Engineer: A tyrosine on a strand marks this site on the target, a bacterial Type I restriction enzyme R protein N-terminal domain-containing protein.

The target sequence is: MSDMEILSELILESALIPHENEYGKPIIKLQEAGVKDSVSFIRNIPSDVIVIKADKFPAPKTFFKGDNGECKRADFIIISEEKKVILYVELKAGAKDARHIIVKQLKGASCVISYCKEIGRQFWSESTFLDGYAHRYVGMVNLSVSKKPSRHKSTPLHDSPESFLKISSPHYLQFNELAAV

The starting design, a 66-residue minibinder, is: SDEDLSEEEREEKAAELRRSLMVQQDDAEEIRELSPEDGQKLVQHLAKKYGANSPHMQKLRRLAAQ

Co-folded model of the target and the binder:
Amino acid sequence: MSDMEILSELILESALIPHENEYGKPIIKLQEAGVKDSVSFIRNIPSDVIVIKADKFPAPKTFFKGDNGECKRADFIIISEEKKVILYVELKAGAKDARHIIVKQLKGASCVISYCKEIGRQFWSESTFLDGYAHRYVGMVNLSVSKKPSRHKSTPLHDSPESFLKISSPHYLQFNELAAV
Amino acid sequence: SDEDLSEEEREEKAAELRRSLMVQQDDAEEIRELSPEDGQKLVQHLAKKYGANSPHMQKLRRLAAQ
Repeated sequence: MSDMEILSELILESALIPHENEYGKPIIKLQEAGVKDSVSFIRNIPSDVIVIKADKFPAPKTFFKGDNGECKRADFIIISEEKKVILYVELKAGAKDARHIIVKQLKGASCVISYCKEIGRQFWSESTFLDGYAHRYVGMVNLSVSKKPSRHKSTPLHDSPESFLKISSPHYLQFNELAAV
Repeated sequence: SDEDLSEEEREEKAAELRRSLMVQQDDAEEIRELSPEDGQKLVQHLAKKYGANSPHMQKLRRLAAQ
């Protein structure tokens, strides 16, 4: 089975965000819950892309102590098998000093994917499920911070939570600028 | 000016510029692929983001025209 077929069998549709249509093309709309004006659009998306509400995965607060952020998750996970990329996206409106929180949330989303990889291995007998993907970490921050530069520095590939790509929201984004593939 | 920037700051600015040019090329290609009506709507939207008379939008319009 393809990875997208396994994901469609595994993930509840209520945990997915459907594509919207704008200018005659499919587009992804990301909105932070409870923040009306915190919206980002991603254009020029691969035809196979899915968007997962990562916060629909329940925080394991009845099992983990949580003191190190191990119960946190990001807002969205975006997967394309065609492009072999997984994007981890956190939207964070207005928060000062949010870097450390964003990093922990992105780490948590990465853990959700690691768990899904093992589920595919165990229950679909697919040892290569979600293998060989580039991992891209994105923080969409709507900060009107002071002119002092953030201590945060992203890398060209933003392939770790600590080096996440920082983008000011709202944005009208190209998929490829996030995927860096 | 770039004369007072550290090597790391210059590399960051160079990376930002490369990303911006890649996005501009992708935007131009997308505009060319859309219908004339939808392409015009996309150009109007990008003009709000970058500024209608900005150097970025001037270059984008040239790239989109082939």

How do they meet?

Analyst: Every structure and binding outcome here is a computed prediction, not a measurement. The binder's first helix lies against target Lys25, Arg43, Leu165, Gln174, Asn176 and Glu177. Its second helix meets that tyrosine, Tyr172, along with Tyr23 in a target loop. Each variant is made from, and compared with, the best binder so far, called the reference.

Engineer: Can I order Glu8Gln without worrying about losing binding?

Analyst: Yes, predicted binding holds about steady. Glu8, in the first helix, only grazes target Lys153, whereas glutamine rests against that loop residue and hydrogen bonds to it. The closer contact brings no clear benefit, so the starting design remains the reference.

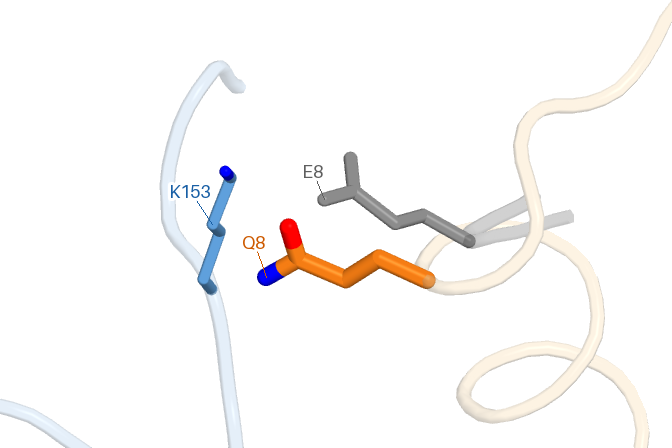
Glu8Gln beside target Lys153, with the old side chain gray, the new one orange and the target in blue. Each close-up shows one of several predicted models, with close polar atoms joined by dashes; only those that persist from model to model count as bonds in the text.

Engineer: Does Asp26Glu sacrifice binding strength?

Analyst: Yes, predicted strength falls. In the first helix, Asp26 sits against target Gln174 and hydrogen bonds to Asn176. With glutamate, the binder has no reliable placement. The charge is unchanged, which suggests that the extra methylene is too much for this spot. Asp26 stays.

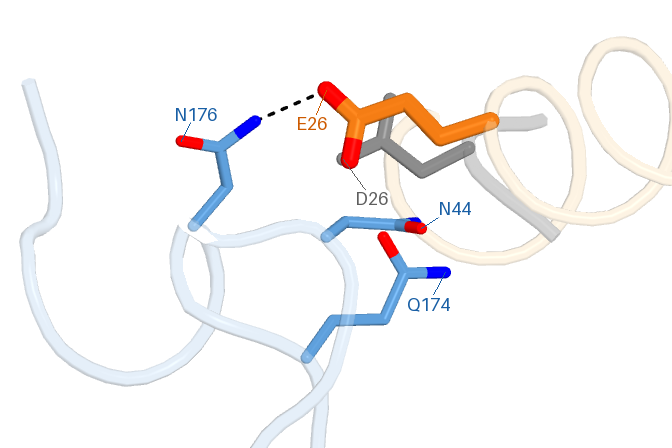
Asp26Glu with target Asn44, Gln174 and Asn176.

Engineer: Where does the Leu42Gly variant land relative to the reference?

Analyst: Below it in the predictions. Leu42, in the second helix, lies against target Tyr23 and Tyr172, and with glycine the binding arrangement becomes uncertain. Glycine offers those rings no hydrophobic side chain and tends to loosen helices, so either effect could be responsible. Leu42 stays.

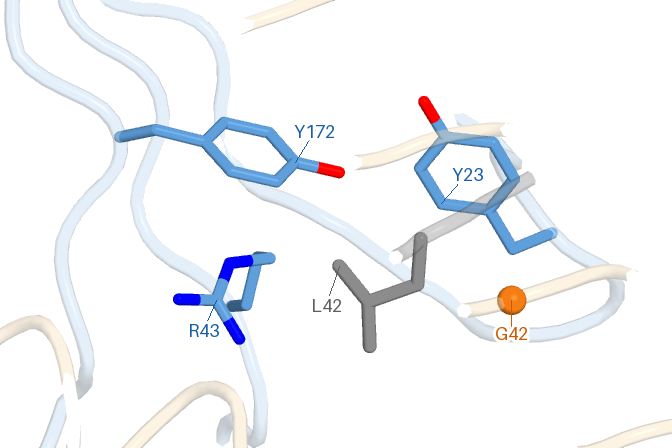
Leu42Gly laid onto the reference pose, with target Tyr23, Arg43 and Tyr172.

Engineer: Can I order Val43Ala without risking binding?

Analyst: Yes, binding is predicted to improve greatly. Neither side chain at this second-helix position keeps a steady contact with the target, although binder Glu30 now reaches target Asn44. The contacts don't explain so large a gain. Alanine favors helices more than valine does, so it may help the binder hold its shape. This variant becomes the reference.

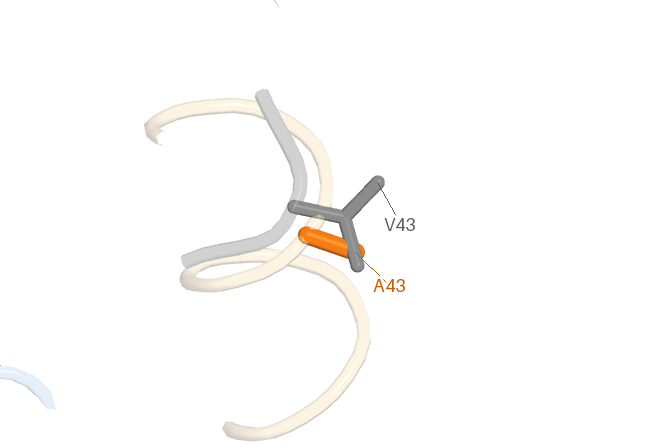
Val43Ala, with no target residue near enough to be drawn.

Engineer: Do Glu12Asn and Met22Val together sacrifice strength?

Analyst: Yes, modelled strength drops. Both sit in the first helix. Glu12 brushes target His152, Lys153 and Ser154, and asparagine brushes only Lys153 and Ser154. Met22 rests on target Asn176, which the shorter valine hardly reaches. That loss is a plausible cause, but the two substitutions cannot be separated. Neither is kept.

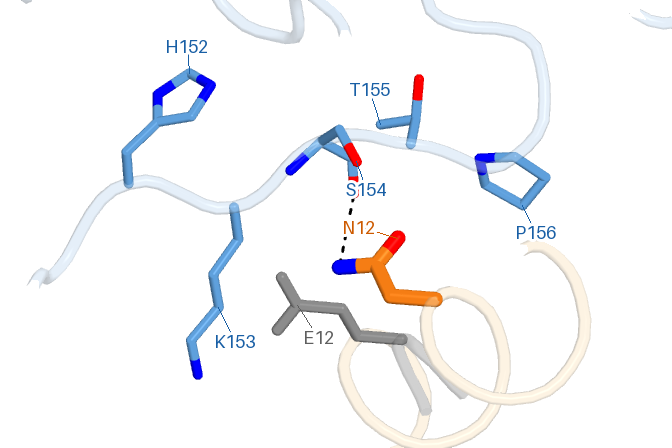
Glu12Asn beside the target stretch from His152 to Pro156.

Engineer: Where does Glu30Met land?

Analyst: Far below the reference in predicted binding. From the first helix, Glu30 forms salt bridges with target Lys25 and Arg43, hydrogen bonds to Gln174 and touches Asn44. The methionine variant has no convincing bound position, probably because a neutral, hydrophobic side chain cannot pair with those positive charges. Glu30 stays.

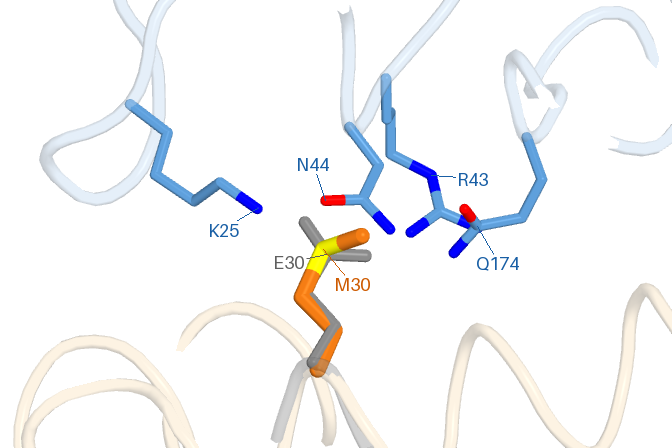
Glu30Met laid onto the reference pose, with target Lys25, Arg43, Asn44 and Gln174.

Engineer: Can I order Lys49Leu without losing binding?

Analyst: Yes, binding is expected to improve. Lys49, in the second helix, hydrogen bonds to the backbone of target Tyr172. Leucine instead nestles against Pro170 and Tyr172, whose rings seem to suit a hydrophobic partner. Binder Tyr50 also gains contact with Pro170, and binder Arg19 now touches target Glu177 and forms a salt bridge with it. Leu49 joins Ala43 in the reference.

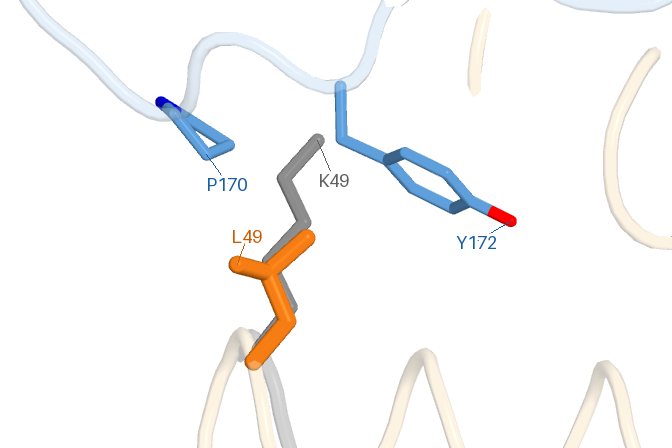
Lys49Leu with target Pro170 and Tyr172.

Engineer: Does Asp27Pro with Leu49Tyr sacrifice strength?

Analyst: Yes, the predicted loss is large, and the binder cannot be placed with confidence. In the reference, first-helix Asp27 forms a salt bridge with target Arg43 and a hydrogen bond with Gln174, while Leu49 covers target Pro170 and Tyr172. Proline may disrupt the helix, tyrosine may be too bulky, or both. Neither is kept.

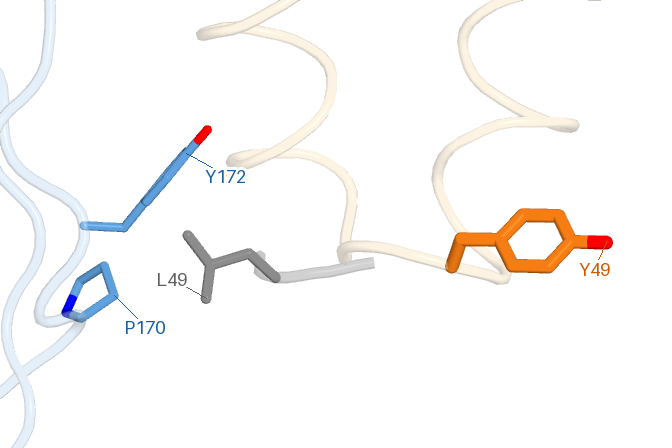
Leu49Tyr laid onto the reference pose, with target Pro170 and Tyr172.

Engineer: Where does Glu12Ile land relative to the reference?

Analyst: About on par in the predictions. This first-helix position trades a glancing contact with target His152 for one with Ser154. Binder Arg19 also loses its salt bridge to target Glu177, which suggests that this bridge is dispensable. The reference is unchanged.

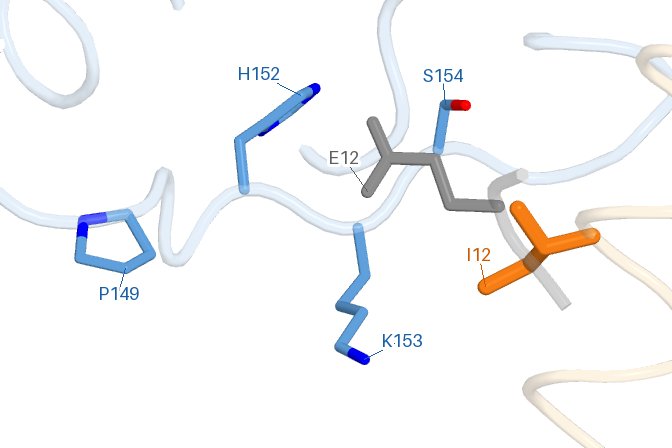
Glu12Ile with target Pro149, His152, Lys153 and Ser154.

Engineer: Can I order Asp26Tyr without worrying about binding?

Analyst: No, predicted binding drops sharply. Asp26 lies against target Gln174 in the reference, and with tyrosine no dependable complex emerges. Since glutamate also fares poorly, the likely reading is that this polar spot has little room for anything longer than aspartate. Asp26 stays.

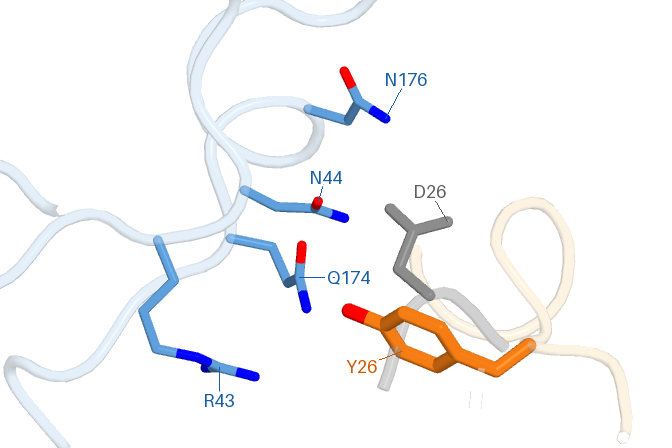
Asp26Tyr laid onto the reference pose, with target Arg43, Asn44, Gln174 and Asn176.

Engineer: Does Arg19Trp sacrifice strength?

Analyst: Yes, a great deal of predicted strength. Arg19, in the first helix, stretches along target Leu165 and Glu177 and pairs with the glutamate's charge. Tryptophan leaves the binder's position unresolved. Its rigid, neutral ring probably cannot stand in for a flexible, positive side chain, so Arg19 stays.

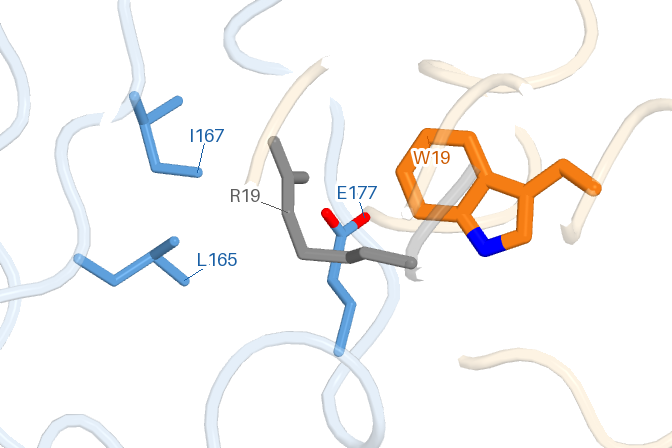
Arg19Trp laid onto the reference pose, with target Leu165, Ile167 and Glu177.

Engineer: Where does Glu12Arg with Asp27Tyr land?

Analyst: Above the reference in predicted binding. Where Glu12 only skims target His152, arginine lies along Lys153 and hydrogen bonds to the backbone of Ser154. Binder position 27 gives up its salt bridge to target Arg43 and its hydrogen bond to Gln174. The tyrosine instead rests on Tyr172 and Gln174 and hydrogen bonds to the Tyr172 backbone.

Elsewhere, binder Glu30 gains packing against target Lys25, as does binder Leu42 against target Arg43. Binder Arg19 loses its salt bridge to Glu177, and binder His45 a hydrogen bond to Tyr172. The added packing and backbone bonds seem to outweigh the losses, though neither substitution can be credited alone. Both enter the reference.

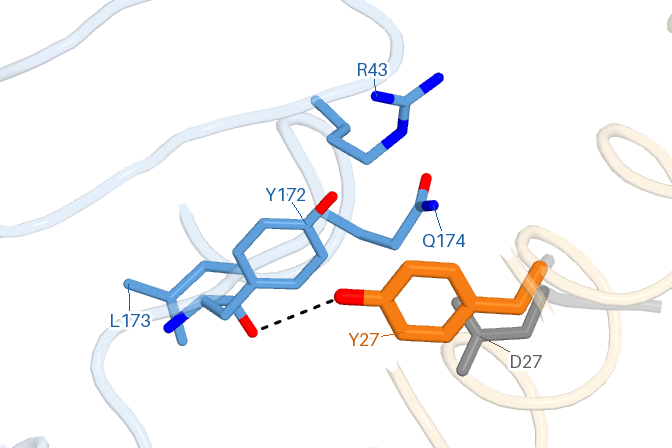
Asp27Tyr with target Arg43, Tyr172, Leu173 and Gln174.

Engineer: Can I order Glu30Lys without losing binding?

Analyst: No, binding is expected to drop steeply. Glu30 still pairs with target Lys25 and Arg43 and hydrogen bonds to Gln174, while the lysine variant finds no reliable fit. Reversing the charge probably turns attraction into repulsion. Together with the methionine result, this points to a need for negative charge here. Glu30 stays.

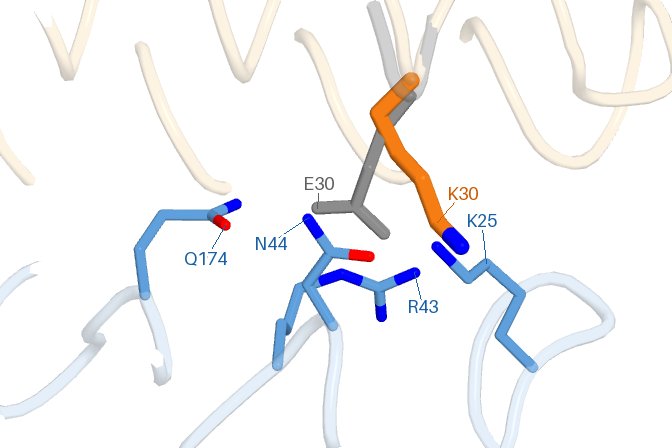
Glu30Lys laid onto the reference pose, with target Lys25, Arg43, Asn44 and Gln174.

Engineer: Does Leu46Val sacrifice strength?

Analyst: Yes, computed strength falls heavily. Leu46, in the second helix, presses against target Tyr172, and with valine the docking becomes uncertain. Valine is also hydrophobic, but it is shorter and branches next to the backbone, so it may miss the ring or weaken the helix. Leu46 stays.

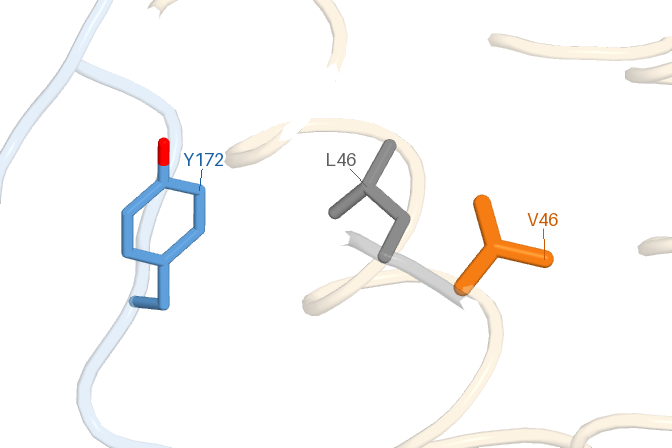
Leu46Val laid onto the reference pose, with target Tyr172.

Engineer: Where does Leu49Phe land?

Analyst: Below the reference in the predictions. Phenylalanine meets target Pro170 and Tyr172 as leucine does, and binder Glu30 even gains packing against target Arg43, so the contacts don't explain the decline. A flat ring may fit less well, which would agree with the earlier variant containing Leu49Tyr. Leu49 stays.

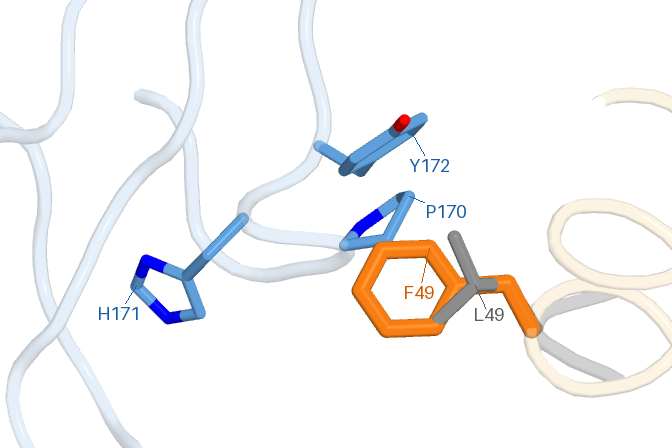
Leu49Phe with target Pro170, His171 and Tyr172.

Engineer: Can I order Arg19Lys with Glu30Ser without risking binding?

Analyst: No, a large drop is predicted, with no trustworthy bound arrangement. In the reference, Arg19 rests on target Glu177, and Glu30 engages target Lys25, Arg43, Asn44 and Gln174. Serine lacks glutamate's reach and charge, which fits the other losses at position 30. Lysine keeps arginine's charge but not its broad tip, so it may contribute too. Neither is kept.

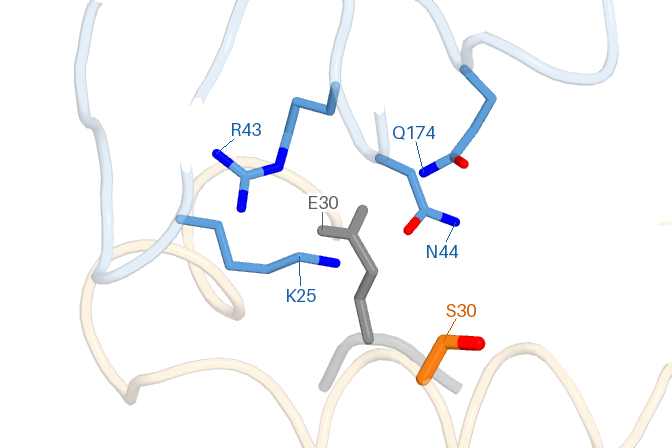
Glu30Ser laid onto the reference pose, with target Lys25, Arg43, Asn44 and Gln174.

Engineer: Which design is best overall?

Analyst: The one carrying Glu12Arg, Asp27Tyr, Val43Ala and Lys49Leu. It is predicted to bind far better than the start, and its interface is modelled with confidence.

Its sequence is: SDEDLSEEERERKAAELRRSLMVQQDYAEEIRELSPEDGQKLAQHLAKLYGANSPHMQKLRRLAAQ

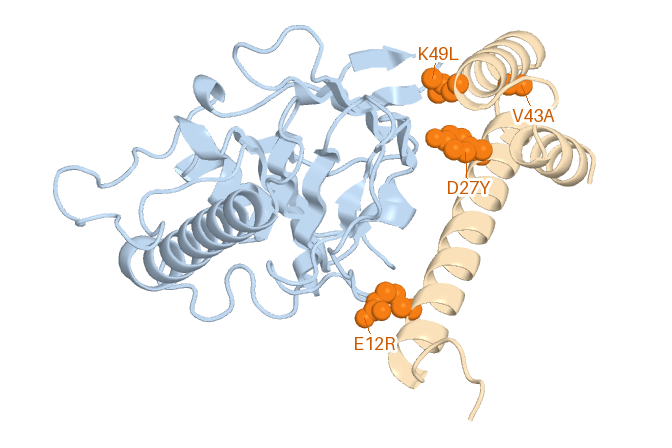
The final complex, with the target pale blue, the binder pale orange and the side chains that differ from the start as orange spheres.

Engineer: What does this target want from a binder?

Analyst: On the first helix, the predictions favor glutamate at 30 facing target Lys25 and Arg43, a short aspartate at 26 beside target Gln174 and Asn176, and arginine at 19 against target Glu177. They also favor arginine at 12 and tyrosine at 27 as a pair, each bonding to the target's backbone.

On the second helix, they favor leucines at 42, 46 and 49 over the surface formed by target Tyr23, Pro170 and Tyr172, with alanine at binder position 43 even though it makes no steady contact.

They argue against removing or reversing the charge at 30, lengthening 26, shrinking 42 or 46, and putting aromatic rings at 19 or 49. Proline at 27 is also suspect, though it appears only alongside another substitution.